# Side-chain replacements in a minibinder for a KTSC domain-containing protein

The target is a KTSC domain-containing protein from Weissella.

Target sequence: MEWIPVVSSNLNAIYYDAADSTIYINFKNGTAYAYPNTSIELFNDLLSAPSKGQFHHLYIKHLPYRRIS

Starting binder sequence: QSFEELLERAIAVYEEIMALYEKKLGELSGEKRADFRAWFEKRIKDFRIMIELFQSGEVGEEDEGPESFTPENMLIDLRKFKAQLQEKIRQLQ

The two are predicted to dock like this:
Amino acid sequence: MEWIPVVSSNLNAIYYDAADSTIYINFKNGTAYAYPNTSIELFNDLLSAPSKGQFHHLYIKHLPYRRIS
Amino acid sequence: QSFEELLERAIAVYEEIMALYEKKLGELSGEKRADFRAWFEKRIKDFRIMIELFQSGEVGEEDEGPESFTPENMLIDLRKFKAQLQEKIRQLQ
């Protein structure tokens, strides 16, 4: 898995797996989450957001997820 | 610092950002003005929404699961965005 490091107050890195249609988010507290059935367009919006933690709260946090660390 | 104190500080930075934006927008015309406005509005929209959610009491620290977004996170992210705006303004001079 090739994490993309980000500049954020609470996210450490993000990644999109096109084969699984899944957004992965790693938080600075060490936790990581997988959000299946998400689009590359949603991921690109996350990547470009000036506050990725805010974007996660508004648009991703309520989606089905799986904790992976 | 308390939730209310951190939120007030975040709002103060947001207001500084708006003042910088409005001043520079007033100095621009034509396509440069339109492009700067589009760049800014795309990026400020979520901060505006999130401030309203914090002020209404709809967002707190009670959630389990994925990491919560707090006024402290917002303050930090607004300061980073202020720096990005200042750099964008410098590029337009």
């Amino acid at each position: 898995m090739e994490w993309i490091p980000v500049v954020s107050s609470n996210l450490n890195a993000i990644y999109y797996d096109a084969a699984d249609s899944t957004i992965y988010i790693n938080f600075k507290n060490g936790t990581a989450y997988a959000y299946p059935n998400t689009s590359i367009e949603l991921f690109n919006d996350l990547l470009s957001a000036p506050s990725k933690g805010q974007f996660h709260h508004l648009y991703i946090k309520h989606l089905p997820y799986r904790r992976i660390s | 610092q308390s939730f209310e104190e951190l939120l007030e500080r975040a709002i103060a930075v947001y207001e500084e950002i708006m003042a910088l934006y409005e001043k520079k927008l007033g100095e621009l015309s034509g396509e440069k003005r339109a492009d700067f406005r589009a760049w800014f509005e795309k990026r400020i929209k979520d901060f505006r929404i999130m401030i309203e959610l914090f002020q209404s009491g709809e967002v707190g620290e009670e959630d389990e699961g994925p990491e919560s977004f707090t006024p402290e996170n917002m303050l930090i992210d607004l300061r980073k965005f202020k720096a990005q705006l200042q750099e964008k303004i410098r590029q337009l001079q």

Every structure and binding outcome here is an in silico prediction, not a measurement.

## p.Phe69Tyr

Binder Phe69 sits in the loop between helices 2 and 3, with its ring against target Gly53, Gln54 and His57. Tyrosine adds a hydroxyl to that ring. Engineered into the starting design, p.Phe69Tyr is predicted to loosen binding greatly, so the starting design remains the parent, the best design so far.

Tyr69 keeps the ring contacts and gains a hydrogen bond to target Ser51. However, binder Asn73 and Asp77 each lose a backbone-mediated hydrogen bond with target Ser9, and binder Lys80 leaves target Val7. Making room for the hydroxyl probably disturbs helix 3, costing more than the new bond returns.

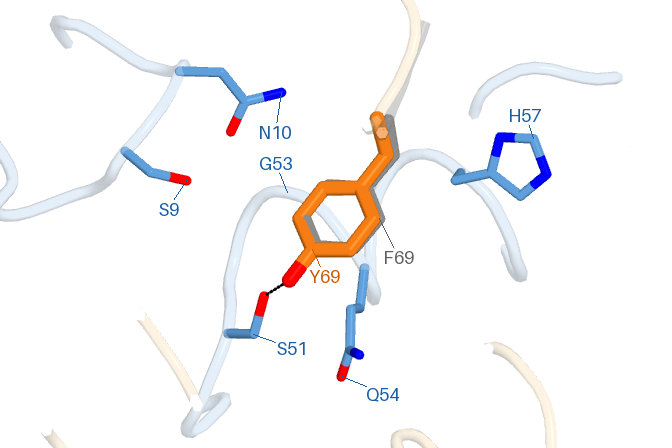
The p.Phe69Tyr site, with the old side chain in gray, the new one in orange and target residues, including Ser51, Gly53, Gln54 and His57, in blue. Only one of the repeated predictions is pictured each time, with dashes for its possible hydrogen bonds; only those that persist from model to model count as bonds in the text.

## p.Asn73His

Asn73, in binder helix 3, lies against target Ser9 and Asn10 and makes a backbone hydrogen bond with Ser9. In the p.Asn73His variant, the binder's predicted hold on the target is stronger, and this mutant becomes the parent.

His73 makes the same contacts, while binder Pro66 loses touch with target Tyr65, so the contacts do not explain the gain. The imidazole ring may cover this polar target loop more fully than the amide does.

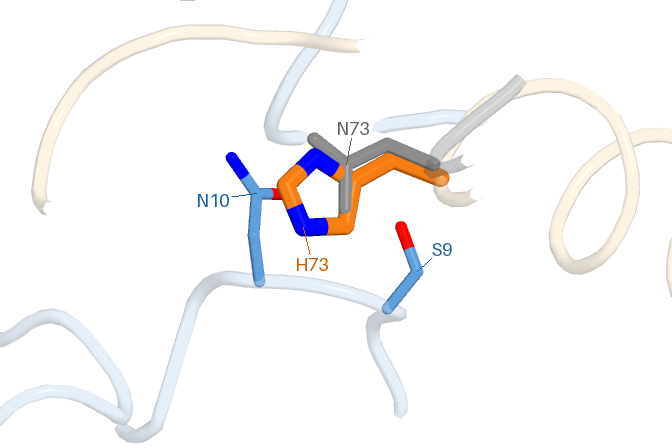
The p.Asn73His replacement beside target Ser9 and Asn10.

## p.Leu53Pro

Leu53, in binder helix 2, only grazes target Leu58. With p.Leu53Pro, computed binding comes out far weaker than for the parent, and the replacement is dropped.

Pro53 makes no lasting contact with the target. The binder's loop gains some, including a salt bridge from Asp63 to target Lys61, but these do not rescue the mutant. Proline lacks the amide hydrogen needed for helical hydrogen bonding, so it probably distorts the helix that presents binder Asp46, Phe47 and Met50 to the target.

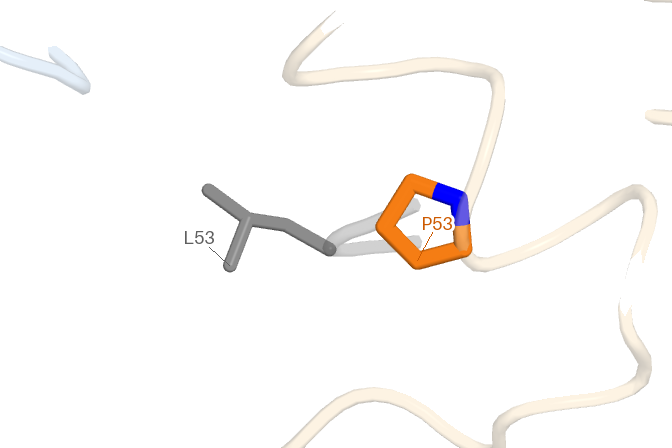
The p.Leu53Pro site, with the old binder laid onto the new pose and no target residue near enough to draw.

## p.Phe69Tyr with His73

In the His73 parent, binder Phe69 still rests against target Gly53, Gln54 and His57. The modelled consequence of p.Phe69Tyr here is greatly weakened binding, and phenylalanine stays.

Tyrosine again bonds to target Ser51, and binder Asp77 again loses its hydrogen bond to the backbone of target Ser9. Asp77 also bonds to Ser51, so the hydroxyl may be intruding on an established polar network.

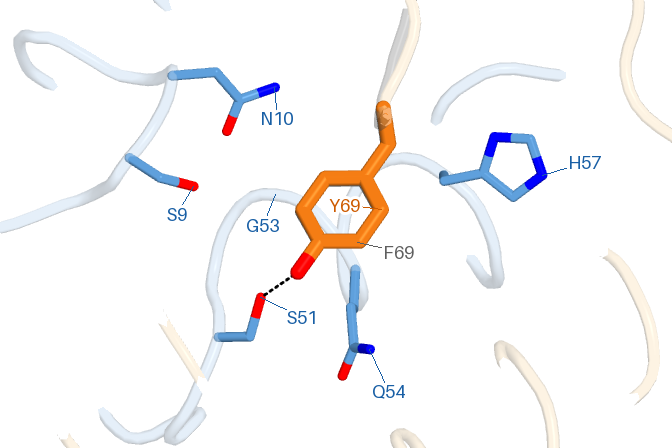
The p.Phe69Tyr replacement among target Ser9, Ser51, Gly53, Gln54 and His57.

## p.Gln84Lys

Gln84, farther along binder helix 3, makes only a glancing contact with target Pro50. Once p.Gln84Lys is made, the predicted interaction with the target is undermined, so the parent is retained.

Lys84 has no persistent partner on the target. A positive charge may be unwelcome near the nonpolar proline, but so small a change in contacts leaves the cause uncertain.

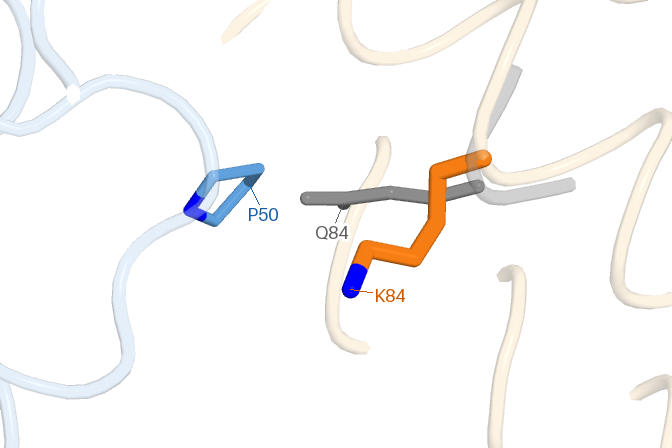
The p.Gln84Lys replacement near target Pro50.

## p.Phe81Leu

Binder Phe81, in helix 3, lies against target Pro50. Engineered into the parent, p.Phe81Leu loosens predicted binding sharply and is not kept.

Leu81 no longer holds contact with the target. Binder Phe47 also loses Pro50, and binder Asp77 loses its bond to the target Ser9 backbone, although binder Glu67 gains one to target Thr31. Aromatic faces pair well with proline rings, and the smaller leucine probably leaves a gap that unsettles its neighbours.

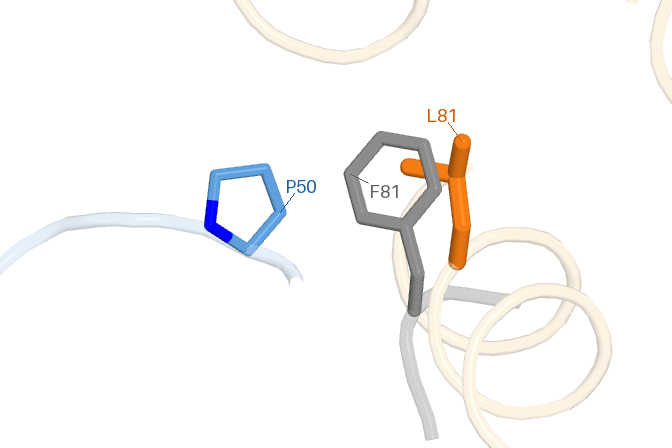
The p.Phe81Leu replacement next to target Pro50.

## p.Lys80Gln

In the current parent, Lys80 of binder helix 3 donates a hydrogen bond to the backbone of target Val7. In the p.Lys80Gln variant, the binder's hold on the target is computed to be stronger. This mutant is the new parent.

Gln80 merely brushes target Val7 and Pro50, so the gain comes despite a lost hydrogen bond. The contacts offer no clear reason, though a neutral amide may be easier than a charge to accommodate beside these nonpolar residues.

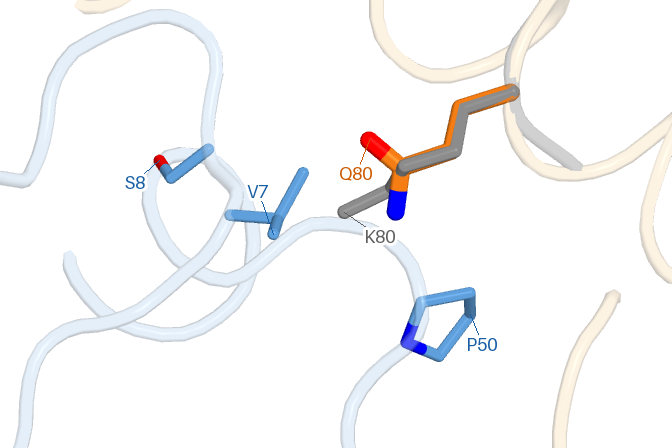
The p.Lys80Gln replacement with target Val7, Ser8 and Pro50.

## p.Glu67Pro

Binder Glu67, in the loop, now has only marginal contact with target Asn29 and Lys61. With p.Glu67Pro, predicted binding comes out about equal to that of the parent, which is left as it is.

Pro67 settles against target Phe27, and binder Pro66 regains target Tyr65. A loop can often accept proline where a helix cannot, but the added ring contacts bring no evident net benefit here.

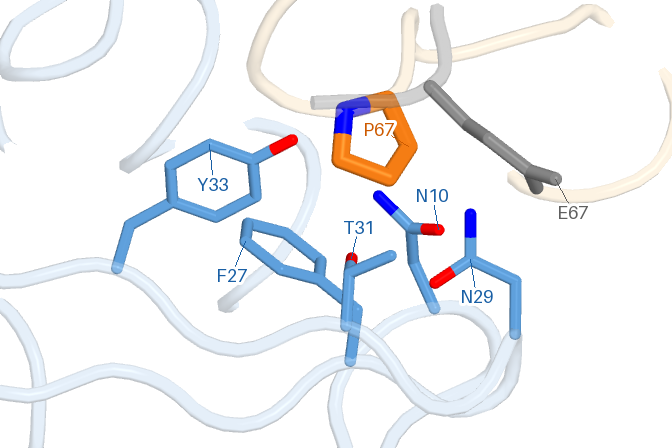
The p.Glu67Pro replacement near target Phe27, Asn29, Thr31 and Tyr33.

## p.Gln1Ser

Gln1, at the binder's amino terminus, has no regular contact with the target. The expected consequence of p.Gln1Ser is preserved binding, and the parent keeps Gln1.

Ser1 is equally uninvolved. Binder Pro66 and Glu67 pick up contacts with target Tyr65 and Phe27, respectively, which more likely reflects variability in the modelled loop than an influence of the terminus.

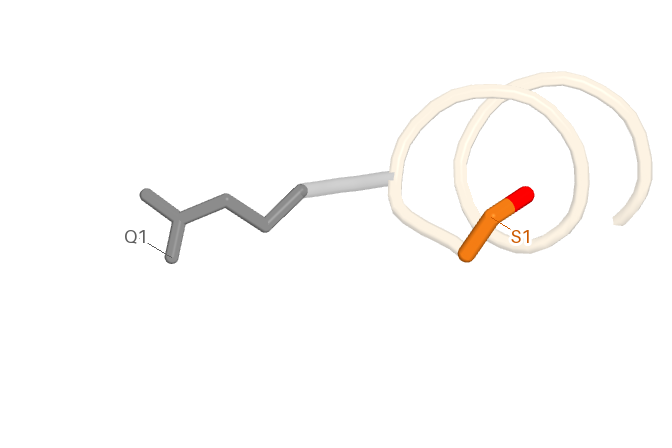
The p.Gln1Ser site, with the old binder superimposed on the new pose and no target residue within drawing range.

## p.Arg43Asn, p.Glu67Pro, p.Ser68Ala and p.Met74Leu

Binder Arg43, in helix 2, leans on target Pro50. In the binder's loop, Glu67 skims target Asn29 and Lys61, and Ser68 skims Lys61. Binder Met74, in helix 3, just reaches target Gln54. Once these four replacements are made, the predicted interaction is strengthened, and all four pass into the new parent.

Asn43 keeps the Pro50 contact, and Pro67 rests against target Phe27. Ala68 lightly touches target Asn10 and Lys61, while Leu74 stays at the fringe of Gln54. Since p.Glu67Pro alone changes little on the same parent, the gain presumably needs at least one of the other replacements, but none can be singled out.

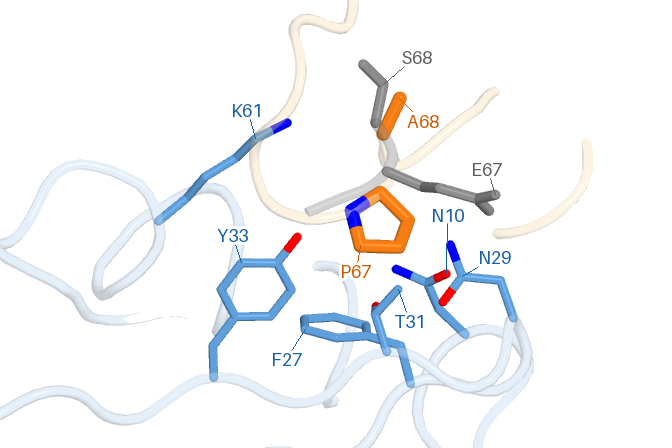
The p.Glu67Pro and p.Ser68Ala replacements with target Asn10, Phe27, Tyr33 and Lys61.

## p.Phe69Tyr with Pro67 and Ala68

Binder Phe69 now follows two altered loop residues but still meets target Gly53, Gln54 and His57. Engineered into this parent, p.Phe69Tyr is predicted to loosen binding and is set aside.

The penalty is smaller than before, but the pattern recurs: Tyr69 bonds to target Ser51, and binder Asp77 loses the target Ser9 backbone. Binder Phe81 also leaves target Pro50. The same trade in three backgrounds supports the inference that the hydroxyl interferes with the seating of helix 3.

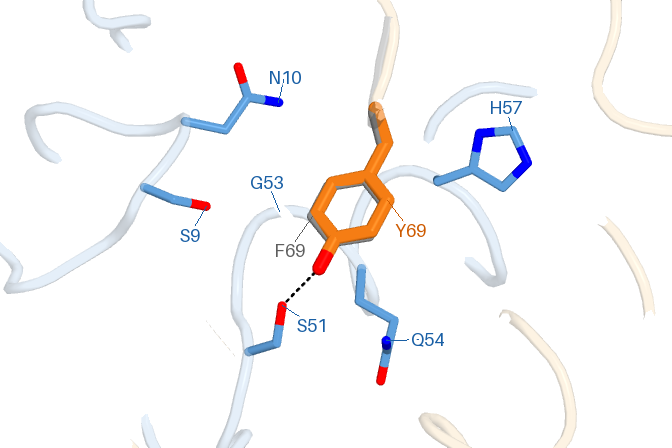
The p.Phe69Tyr replacement with target Ser9, Asn10, Ser51, Gly53, Gln54 and His57.

## p.Pro67Asn, p.His73Asp, p.Leu74Glu and p.Ile76Val

Binder Pro67 touches target Phe27 from the loop. In binder helix 3, His73 contacts target Ser9 and Asn10 and makes a backbone hydrogen bond with Ser9, Leu74 grazes target Gln54, and Ile76 rests on Ser9. In the variant carrying all four replacements, the binder's modelled hold is far weaker, and none is carried forward.

Asn67 keeps Phe27 and adds hydrogen bonds to target Asn29, Thr31 and Tyr33. Asp73 bonds to Ser9 but gives up the backbone bond and the Asn10 contact. Glu74 bonds to Gln54, and Val76 still touches Ser9. Elsewhere, binder Gly65 loses its backbone bond to target Tyr33, binder Pro66 loses Phe27, and binder Asp46 loses Gln54.

New hydrogen bonds need not pay for the water and the contacts they displace. Two added carboxylates near binder Asp77 may also be costly, though no single replacement can be blamed.

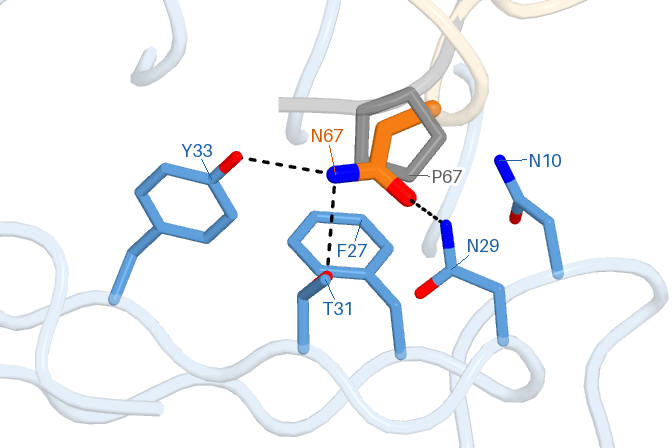
The p.Pro67Asn replacement with target Phe27, Asn29, Thr31 and Tyr33.

## p.Asp46Ala

Asp46, in binder helix 2, fits against target Gln54, Leu58 and Tyr59 and makes a hydrogen bond with Tyr59. With p.Asp46Ala, predicted binding comes out much weaker than for the parent, so aspartate remains.

Ala46 reaches only Gln54. Removing the carboxylate takes away both a hydrogen bond and surface contact, and either loss could account for the result.

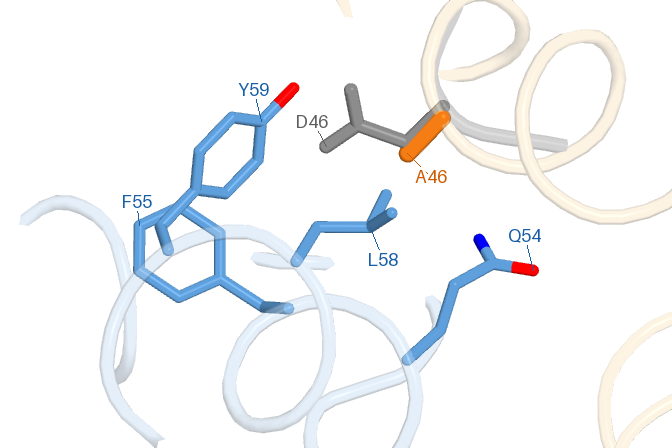
The p.Asp46Ala replacement facing target Gln54, Phe55, Leu58 and Tyr59.

## p.Glu64His

Binder Glu64 lies in the loop without a settled target partner. The computed consequence of p.Glu64His is preserved binding, and the parent is unchanged.

His64 finds no partner either. The side chain probably faces solvent, where exchanging an acid for an imidazole matters little.

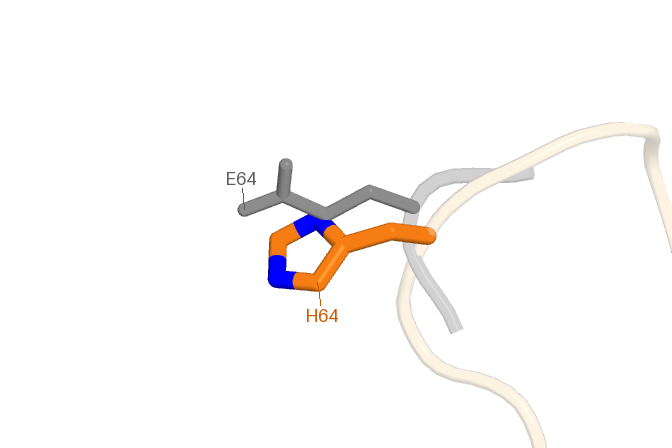
The p.Glu64His site, with no target residue close enough to show.

## p.Glu64Asp

The same unengaged binder Glu64 is now shortened by one methylene, keeping its charge. Once p.Glu64Asp is made, the predicted interaction is about the same as in the parent, which retains glutamate.

Asp64 makes slight contact with target Tyr33 and Tyr65. Similar results for three side chains suggest that this position contributes little.

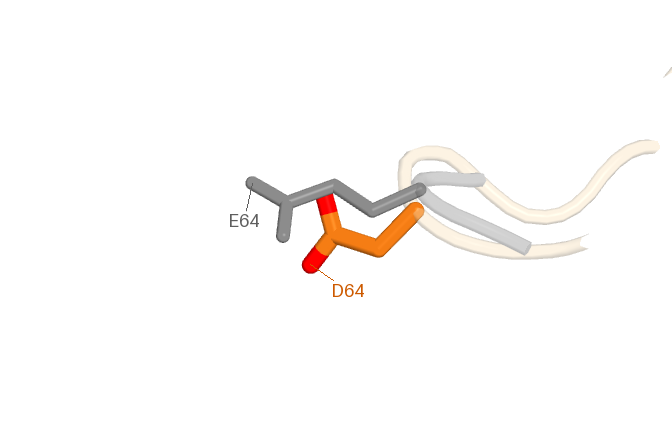
The p.Glu64Asp site, where no target residue is near enough to appear.

## p.Asp46Ile

Binder Asp46, which contacts target Gln54 and Leu58 and hydrogen-bonds to target Tyr59, is exchanged for a branched hydrocarbon. Engineered into the parent, p.Asp46Ile loosens computed binding greatly and is discarded.

Ile46 touches target Gln54, Phe55 and Leu58 but not Tyr59. Binder Met50 loses Leu58, and binder Phe81 loses target Pro50. Alanine and isoleucine both give up Tyr59, and nonpolar bulk does not compensate, so the position probably needs aspartate's compact shape and hydrogen-bonding ability.

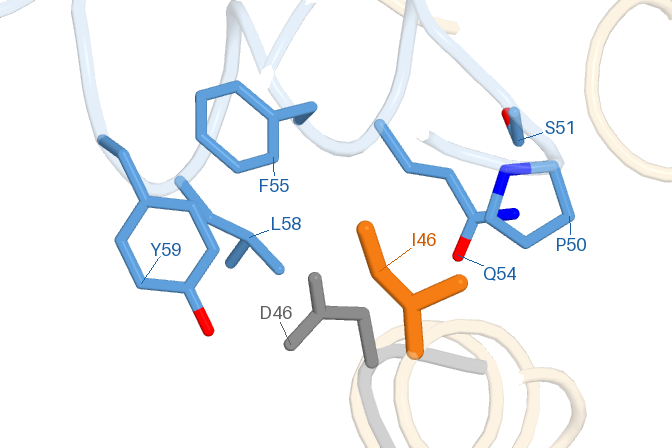
The p.Asp46Ile replacement among target Gln54, Phe55, Leu58 and Tyr59.

## The best design

The best design carries p.Arg43Asn, p.Glu67Pro, p.Ser68Ala, p.Asn73His, p.Met74Leu and p.Lys80Gln. It is predicted to bind far better than the starting design, with a confidently modelled interface.

Final binder sequence: QSFEELLERAIAVYEEIMALYEKKLGELSGEKRADFRAWFEKNIKDFRIMIELFQSGEVGEEDEGPPAFTPEHLLIDLRQFKAQLQEKIRQLQ

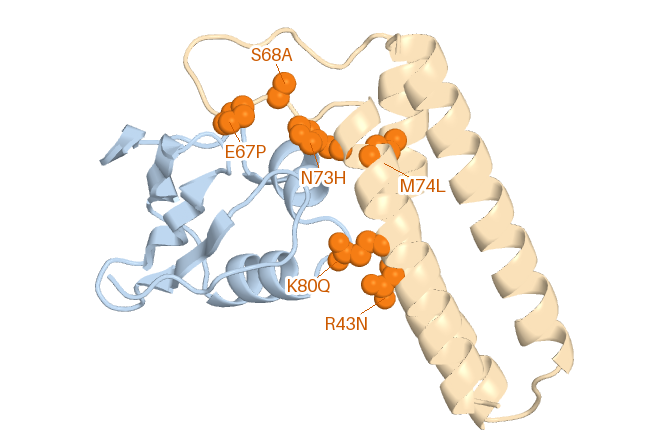
The whole final complex, with the target in pale blue, the binder in pale orange and the side chains that differ from the start as orange spheres.

## What this target wants from a binder

Against the target helix from Gly53 to Tyr59, the predictions favor aspartate at binder position 46, bonded to Tyr59, and phenylalanine at 69. At target Pro50 they favor binder Phe81 over leucine. Binder Lys45, Phe47, Ile49 and Met50 complete this surface, although none is varied here.

At target Ser9 and Asn10, the predictions favor histidine over asparagine at binder position 73. Binder Ile76 also touches Ser9, and binder Asp77, itself untested, links Ser9 and Ser51; its bond to the Ser9 backbone disappears in several mutants predicted to bind less well. Nearby, neutral glutamine is favored over lysine at binder positions 80 and 84.

In the binder's loop, Gly65 bonds to target Tyr33 through its backbone, Pro66 meets target Phe27, Tyr33, His56 and Tyr65, and Pro67 adds contact with Phe27. Binder Asn43, Pro67, Ala68 and Leu74 are favored only as a group, while positions 1 and 64 tolerate the replacements tried.

The predictions argue against proline at binder position 53, a hydroxyl on the ring at 69, alanine or isoleucine at 46, and new hydrogen bonds that come at the expense of established contacts.